# Mutating a minibinder against a CesT family chaperone

The target was a CesT family type III secretion system chaperone from Hahella, and the starting design was a 91-residue minibinder. Every structure and every effect on binding described here was computed, not measured.

Target sequence: MHTYNQFESLLFRFCQRHQIAMIRPDANLHYVVYIDNLAVRCFSQSGSIYLQIDLEELPGAGPEHTQTGKHLMQQSLLDSLQTSSVVALDQQNRVILFQTLPLDDCQLHDLETAMETLANQAEAYGGILGS

Starting design: MNLKMLQYFYKNSVNFLVIIDGYEIMVYIRDKEKNKLYLYPKIKGKEKLSKESKEFLDKLIEAAKKAAEEIKKKYGLPVEEKILDKIIKIN

A model of the two together, with the target as the first chain:
Amino acid sequence: MHTYNQFESLLFRFCQRHQIAMIRPDANLHYVVYIDNLAVRCFSQSGSIYLQIDLEELPGAGPEHTQTGKHLMQQSLLDSLQTSSVVALDQQNRVILFQTLPLDDCQLHDLETAMETLANQAEAYGGILGS
Amino acid sequence: MNLKMLQYFYKNSVNFLVIIDGYEIMVYIRDKEKNKLYLYPKIKGKEKLSKESKEFLDKLIEAAKKAAEEIKKKYGLPVEEKILDKIIKIN
Repeated sequence: MHTYNQFESLLFRFCQRHQIAMIRPDANLHYVVYIDNLAVRCFSQSGSIYLQIDLEELPGAGPEHTQTGKHLMQQSLLDSLQTSSVVALDQQNRVILFQTLPLDDCQLHDLETAMETLANQAEAYGGILGS
Repeated sequence: MNLKMLQYFYKNSVNFLVIIDGYEIMVYIRDKEKNKLYLYPKIKGKEKLSKESKEFLDKLIEAAKKAAEEIKKKYGLPVEEKILDKIIKIN
């Protein structure tokens, strides 16, 4: 019996409305959804929905590395005024963006807003990383 | 990525995390219920990081404090500095 859980049903409806192909998940039930050429990793864990975009590494060494890190910090604090924003630097200094939503009360429009917000943040942070 | 600090603070919070030298470190969190910003400029366990990593982290923290002051002035968001009681080794 193939039944979608609550998260999968929500993601399926999002993909159908926006005419996005829903690709098979990996072994951990992580789905990848493409929005404007951004690969958004979507999964549910511990009652929350996670939407993740992996961006580029911080520039190499020296002043550019530090200046870019400062810009990311400034931008993430500004984003916190309006919406959820989680920024992480991984072990390879790659910038990771997350948006989280509680699964319990999440409606399709909440997922749509989160995806739009995440895509906009990815574009802004991508500009910072490319500068 | 499985972030333990994110799971701990995920509800109504906005975070900036750094994974550096294999450790997960919180730089700030916004508590949306209290409408308050917490910064973590003092970190227990920071000596476990390389010198270069500590210097980079210090510069990020400095930038966070400066940006938080600008946000406090412009939007009236309260800011509280706290001690990060530990850094978390990732898998």

The binder's second strand lay along the target's S85 to L89 stretch, held by backbone hydrogen bonds from N15, L17 and I19. Binder F16, V27, Y28 and L37 met a target helix around M73, S76 and L77, while the binder's own helix ran from target H65 to L81. Each candidate was compared with the template, meaning the best design up to that point.

## N to T at position 15

The variant with N to T at position 15 was predicted to lose strength against the template. Binder N15 had paired through its backbone with target S85 and V87 and touched V86. Threonine can make the same backbone bonds, so the contacts did not explain why this candidate could not be placed reliably.

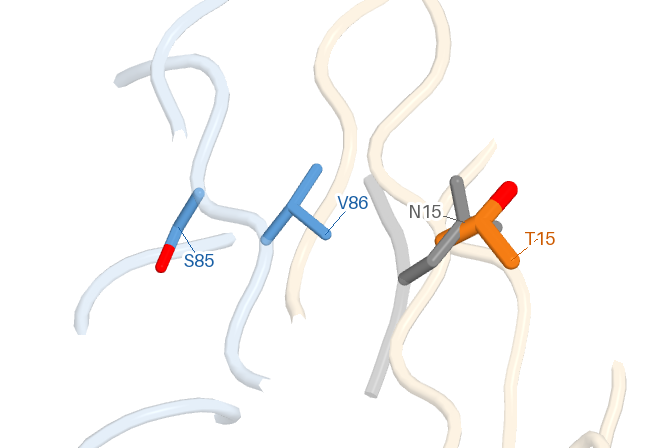
N to T at position 15, overlaid on the template's pose, with the old side chain gray, the new one orange and target S85 and V86 blue. The close-ups each come from a single predicted structure, whose polar contacts are dashed; the discussion ignores those that don't recur across predictions.

## Y to R at position 28

Y to R at position 28 was expected to lower affinity sharply. Binder Y28 had rested against target M73, S76 and L77 and hydrogen-bonded to S76. No dependable complex emerged with arginine, perhaps because a flexible, charged chain could not reproduce the ring's fit on this largely nonpolar patch.

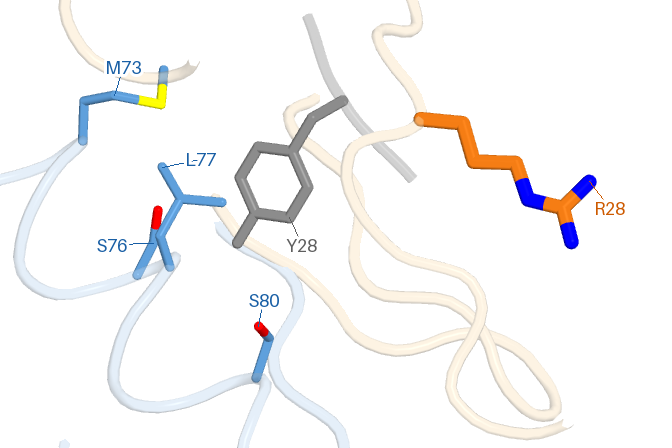
Y to R at position 28, overlaid on the template's pose, with target M73, S76, L77 and S80.

## Y to F at position 28 and A to N at position 68

In brief, the prediction for Y to F at position 28 with A to N at position 68 was much worse, and the binding mode was uncertain. Phenylalanine lacked the hydroxyl that could bond to target S76, while asparagine added a polar group where binder A68 had grazed target L77. Either mutation could have been responsible.

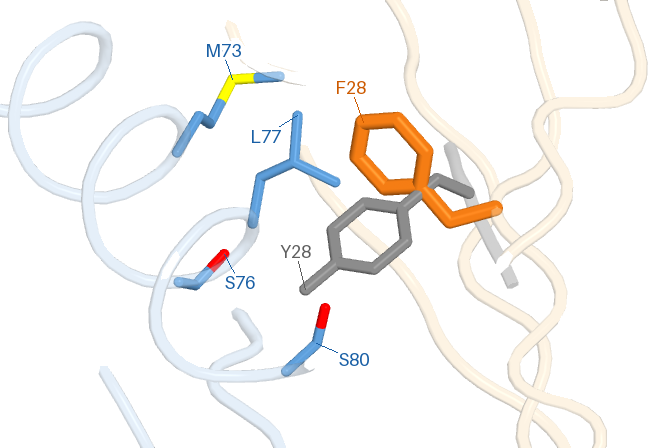
Y to F at position 28, with target M73, S76, L77 and S80.

## L to I at position 77

Engineering in L to I at position 77 gave the target a tighter predicted partner. This binder loop residue only brushed target L81 both before and after, so its contacts did not account for the gain. The candidate became the template.

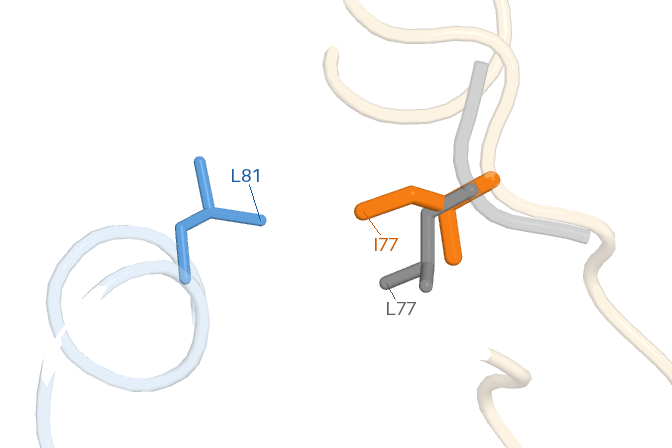
L to I at binder position 77, with target L81.

## F to L at position 9 and I to W at position 71

With F to L at position 9 and I to W at position 71 in place, predicted binding fell steeply. Binder F9 had covered target V86, and I71 had met target L77 and L78. The candidate had no convincing placement, which might have reflected the lost ring, the bulky tryptophan or both.

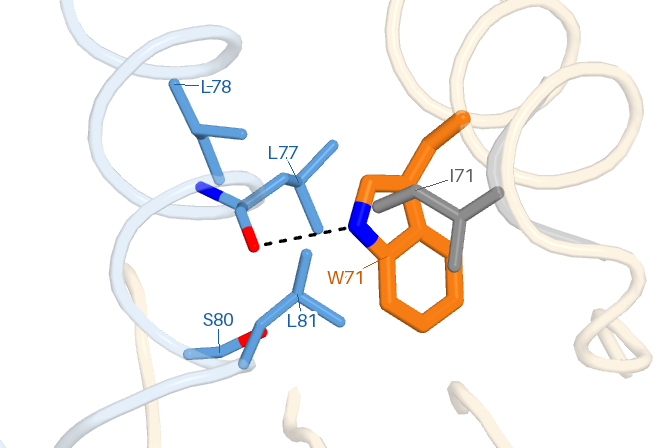
I to W at position 71, with target L77, L78, S80 and L81.

## R to Y at position 30 and A to G at position 63

The modelled interaction gained a great deal of strength from R to Y at position 30 with A to G at position 63. Binder R30 had touched target S80, whereas tyrosine also reached L81, a nonpolar partner suited to its ring. Binder A63 had leaned on target K70 and M73, whereas glycine made a backbone hydrogen bond to target Q74.

The binder also shifted. Its M1 and L3 left target D90, I96 and F98, L3 moved onto target L89, and M5 gained a contact with target G69 and a backbone hydrogen bond to L89. Neither mutation could be credited alone, and both entered the template.

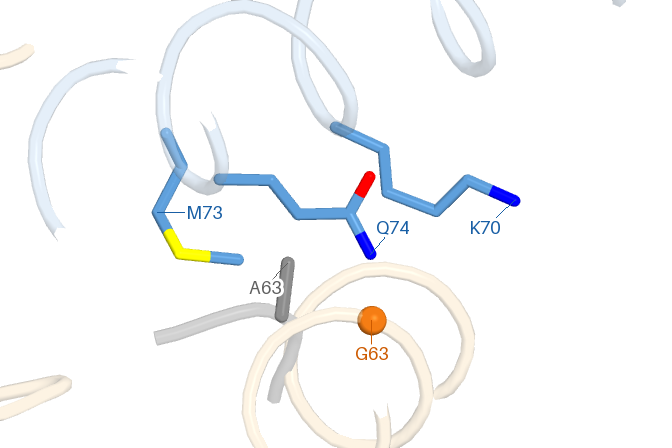
A to G at position 63, with target K70, M73 and Q74.

## I to F at position 71

I to F at position 71 was expected to leave affinity about intact. Isoleucine had touched target L77, L78 and L81, and phenylalanine kept only L77. Binder I77 also lost target L81, but new contacts from binder Y75 to target L78 and Q82 may have compensated. The template kept isoleucine.

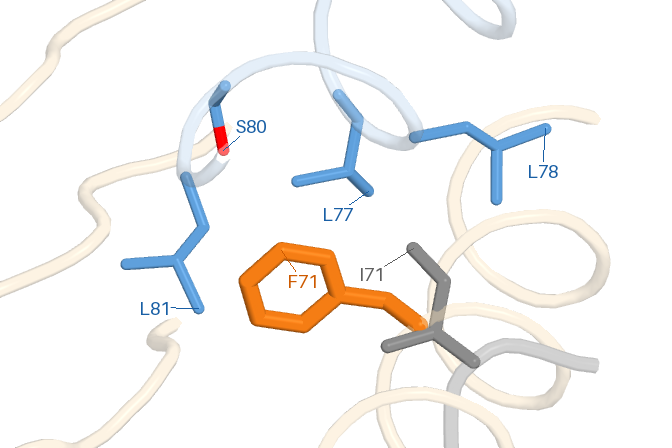
I to F at position 71, with target L77, L78, S80 and L81.

## M to I at position 5

The computed verdict on M to I at position 5 was far worse. Binder M5 had fitted against target G69 and L89 while pairing with the L89 backbone. Isoleucine left the binding mode unresolved, possibly because its shorter, branched chain could not follow methionine's path.

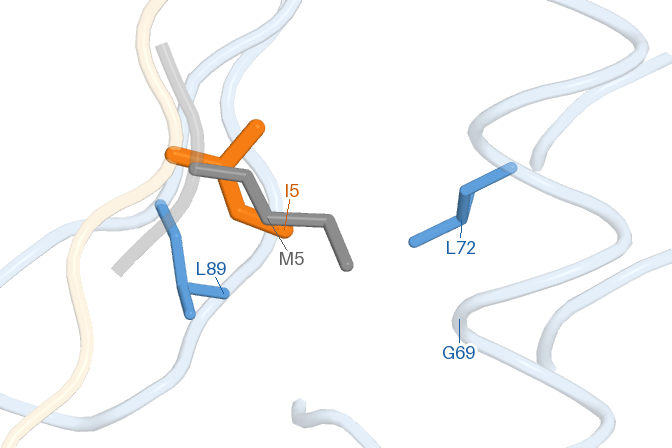
M to I at position 5, with target G69, L72 and L89.

## F to V at position 56

F to V at position 56 made the binder a looser predicted partner. Both side chains touched target T66, but binder L3 lost target L89, and binder V27 and L60 lost target M73. The larger ring may have supported the surrounding interface.

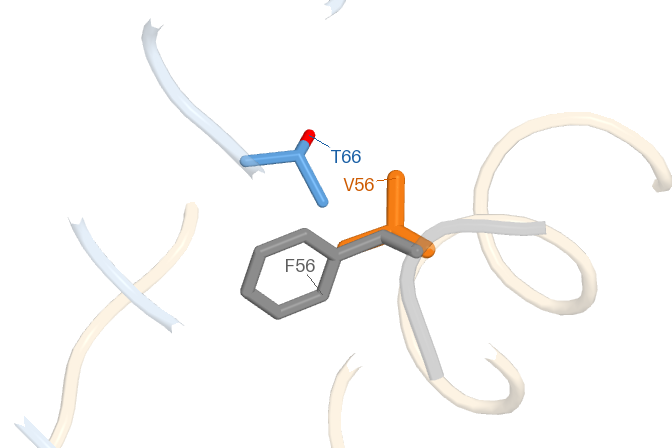
F to V at position 56, with target T66.

## Y to Q at position 8 and L to V at position 60

With Y to Q at position 8 and L to V at position 60, computed binding dropped heavily, and no trustworthy arrangement remained. Binder Y8 had only skimmed target V86, while L60 had pressed on target K70 and M73. Valine may have been too short, but its effect was not separated from glutamine's.

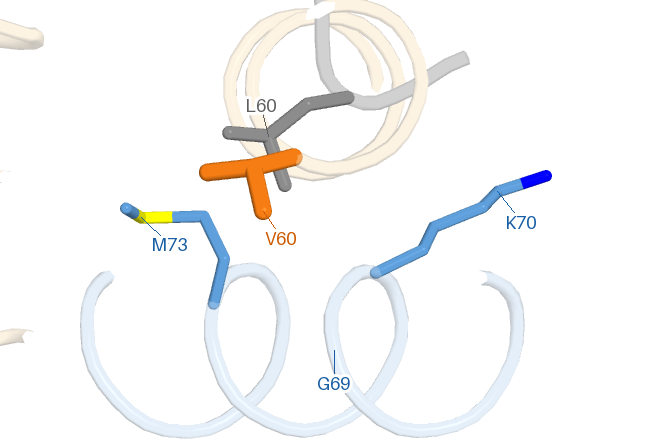
L to V at position 60, with target G69, K70 and M73.

## Y to I at position 28

The variant with Y to I at position 28 lost much of the template's predicted strength. Isoleucine still touched target L77 but gave up M73 and tyrosine's hydrogen bonds to S76 and L77. Binder Q7 also lost its bonds to target S76 and V87, and new contacts from binder F16 and F56 did not make up the difference. The site appeared to favor a ring carrying a hydroxyl.

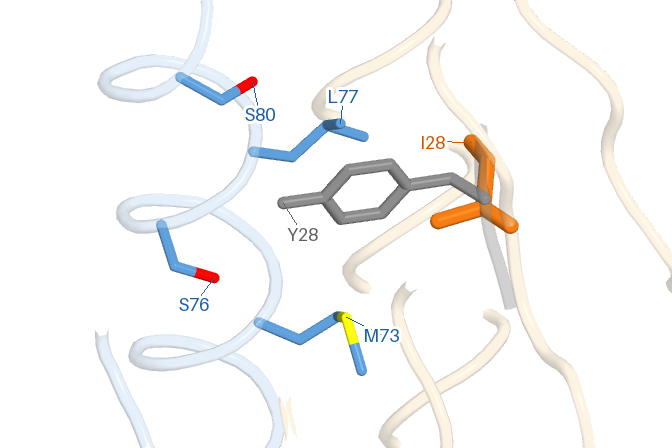
Y to I at position 28, with target M73, S76, L77 and S80.

## Q to N at position 7 and V to E at position 27

Q to N at position 7 with V to E at position 27 was expected to lower affinity greatly, and the complex was poorly defined. Binder Q7 had bonded to the backbone of target S76 and V87, and V27 had touched target M73. A shortened amide or a charge beside methionine could each have hurt.

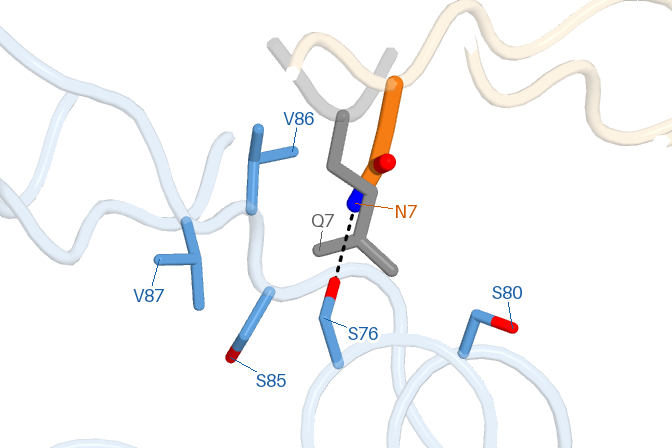
Q to N at position 7, with target S76, S80, S85, V86 and V87.

## Y to F at position 8

In a word, the prediction for Y to F at position 8 was neutral. Either ring made only glancing contact with target V86, suggesting that the hydroxyl contributed little. Tyrosine stayed in the template.

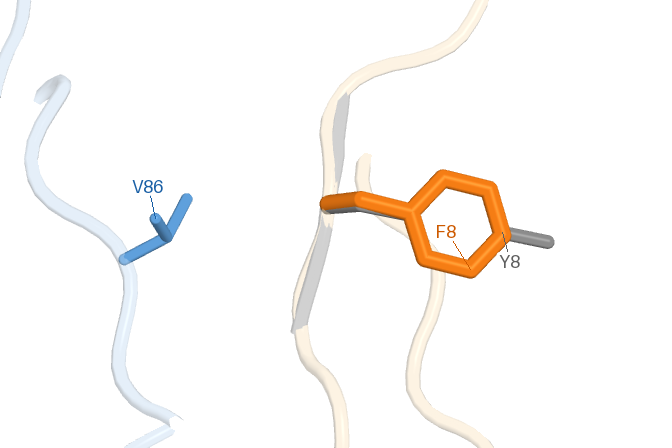
Y to F at position 8, with target V86.

## M to H at position 5 and G to H at position 63

Introducing M to H at position 5 and G to H at position 63 gave a much looser predicted partner, with no settled position on the target. Binder M5 had contacted target G69 and L89, and G63 had bonded to target Q74. A rigid, polar ring may have fitted poorly at either site.

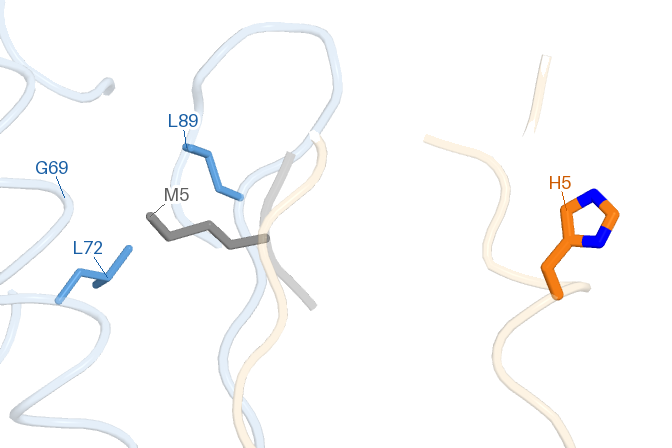
M to H at position 5, overlaid on the template's pose, with target G69, L72 and L89.

## G to F at position 63

With G to F at position 63 in place, predicted binding fell sharply. Glycine's backbone had come close enough to bond to target Q74. Phenylalanine yielded no reliable complex, plausibly because its ring obstructed that approach.

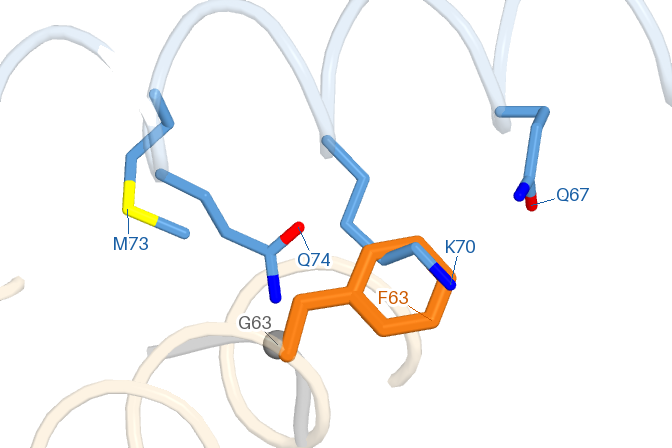
G to F at position 63, overlaid on the template's pose, with target Q67, K70, M73 and Q74.

## K to L at position 4

The modelled interaction gained strength with K to L at position 4. Lysine had scarcely reached target L89, whereas leucine settled against target D90 and Q91, perhaps using the carbon portions of those polar residues. Binder M1 and F56 picked up target H65, F56 replaced M5 against target G69, and binder G63 lost its bond to target Q74. This candidate became the template.

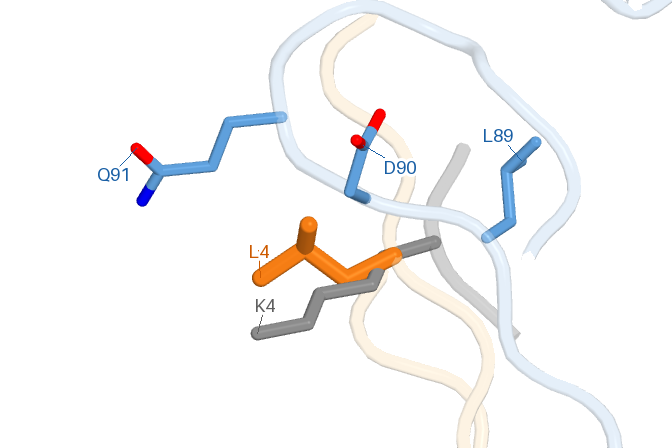
K to L at position 4, with target L89, D90 and Q91.

## G to N at position 63

G to N at position 63 was expected to cut affinity severely. Glycine had only lightly touched target K70, M73 and Q74, yet the asparagine candidate could not be positioned with confidence. As with phenylalanine, lack of room was a likely cause.

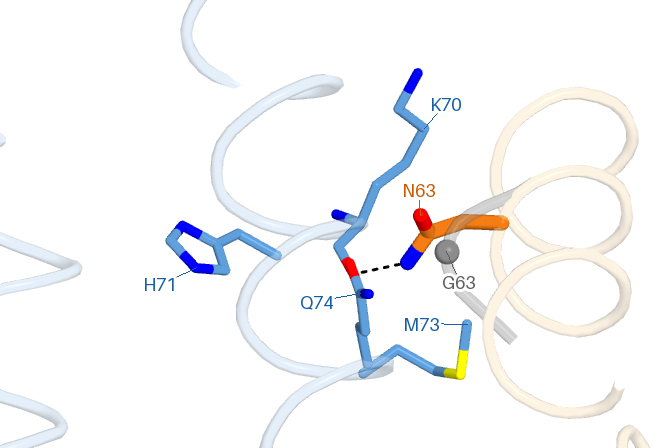
G to N at position 63, with target K70, H71, M73 and Q74.

## L to F at position 4

Neutral best summed up the prediction for L to F at position 4. The ring kept leucine's contacts with target D90 and Q91, although binder M1 lost target H65. There seemed to be room for extra bulk but no reward, and leucine stayed.

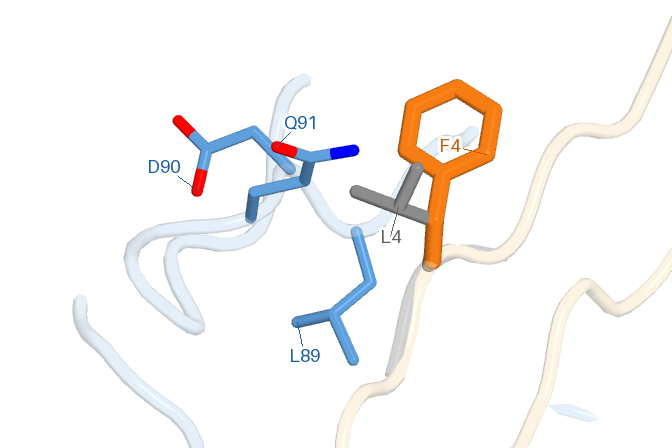
L to F at position 4, with target L89, D90 and Q91.

## L to I at position 4

L to I at position 4 left the binder an essentially unchanged partner in the prediction. Isoleucine kept target Q91 but not D90, and binder M1 lost target H65. Binder K59 also parted from target K70, giving up a contact but perhaps easing repulsion between the lysines. The template was retained.

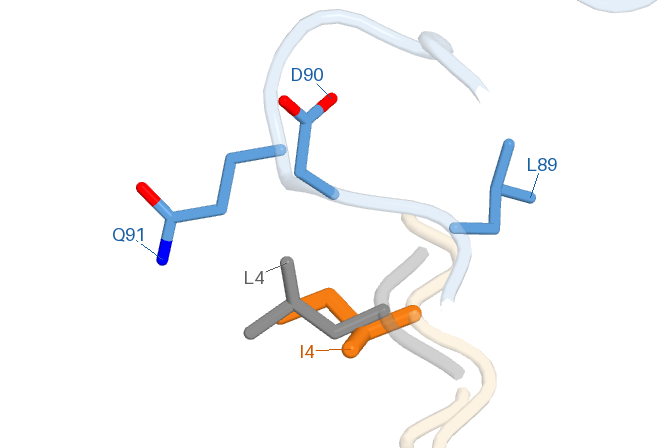
L to I at position 4, with target L89, D90 and Q91.

## The final design

The best design carried K to L at position 4, R to Y at position 30, A to G at position 63 and L to I at position 77. It was predicted to bind far better than the start, through a confidently modelled interface in which its first strand, rather than its second, paired with the target's strand.

Final sequence: MNLLMLQYFYKNSVNFLVIIDGYEIMVYIYDKEKNKLYLYPKIKGKEKLSKESKEFLDKLIEGAKKAAEEIKKKYGIPVEEKILDKIIKIN

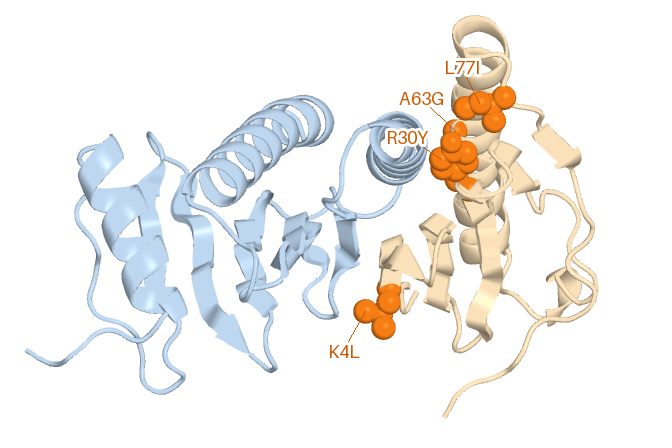
The whole final complex, with the target pale blue, the binder pale orange and the side chains that differ from the start as orange spheres.

## What this target wants from a binder

The predictions favored a binder strand paired with target V87 and L89, carrying glutamine at position 7 and a flexible methionine at 5. At position 4 they preferred a hydrophobic side chain to lysine, with leucine, phenylalanine and isoleucine about equal.

Against the target helix from M73 to L81, they favored tyrosine at binder position 28 for both packing and hydrogen bonding, with nonpolar neighbors at 27 and 60. Isoleucine or phenylalanine served at binder position 71, isoleucine beat leucine at 77, and phenylalanine beat valine at 56. Tyrosine at 30 and glycine at 63 were favored as a pair.

The clearest things to avoid, by these predictions, were larger side chains at 63, arginine or isoleucine at 28, isoleucine at 5 and, in the starting arrangement, threonine at 15. The case for keeping binder Q7, F9, V27 and L60 was less direct, since each was changed only alongside another residue.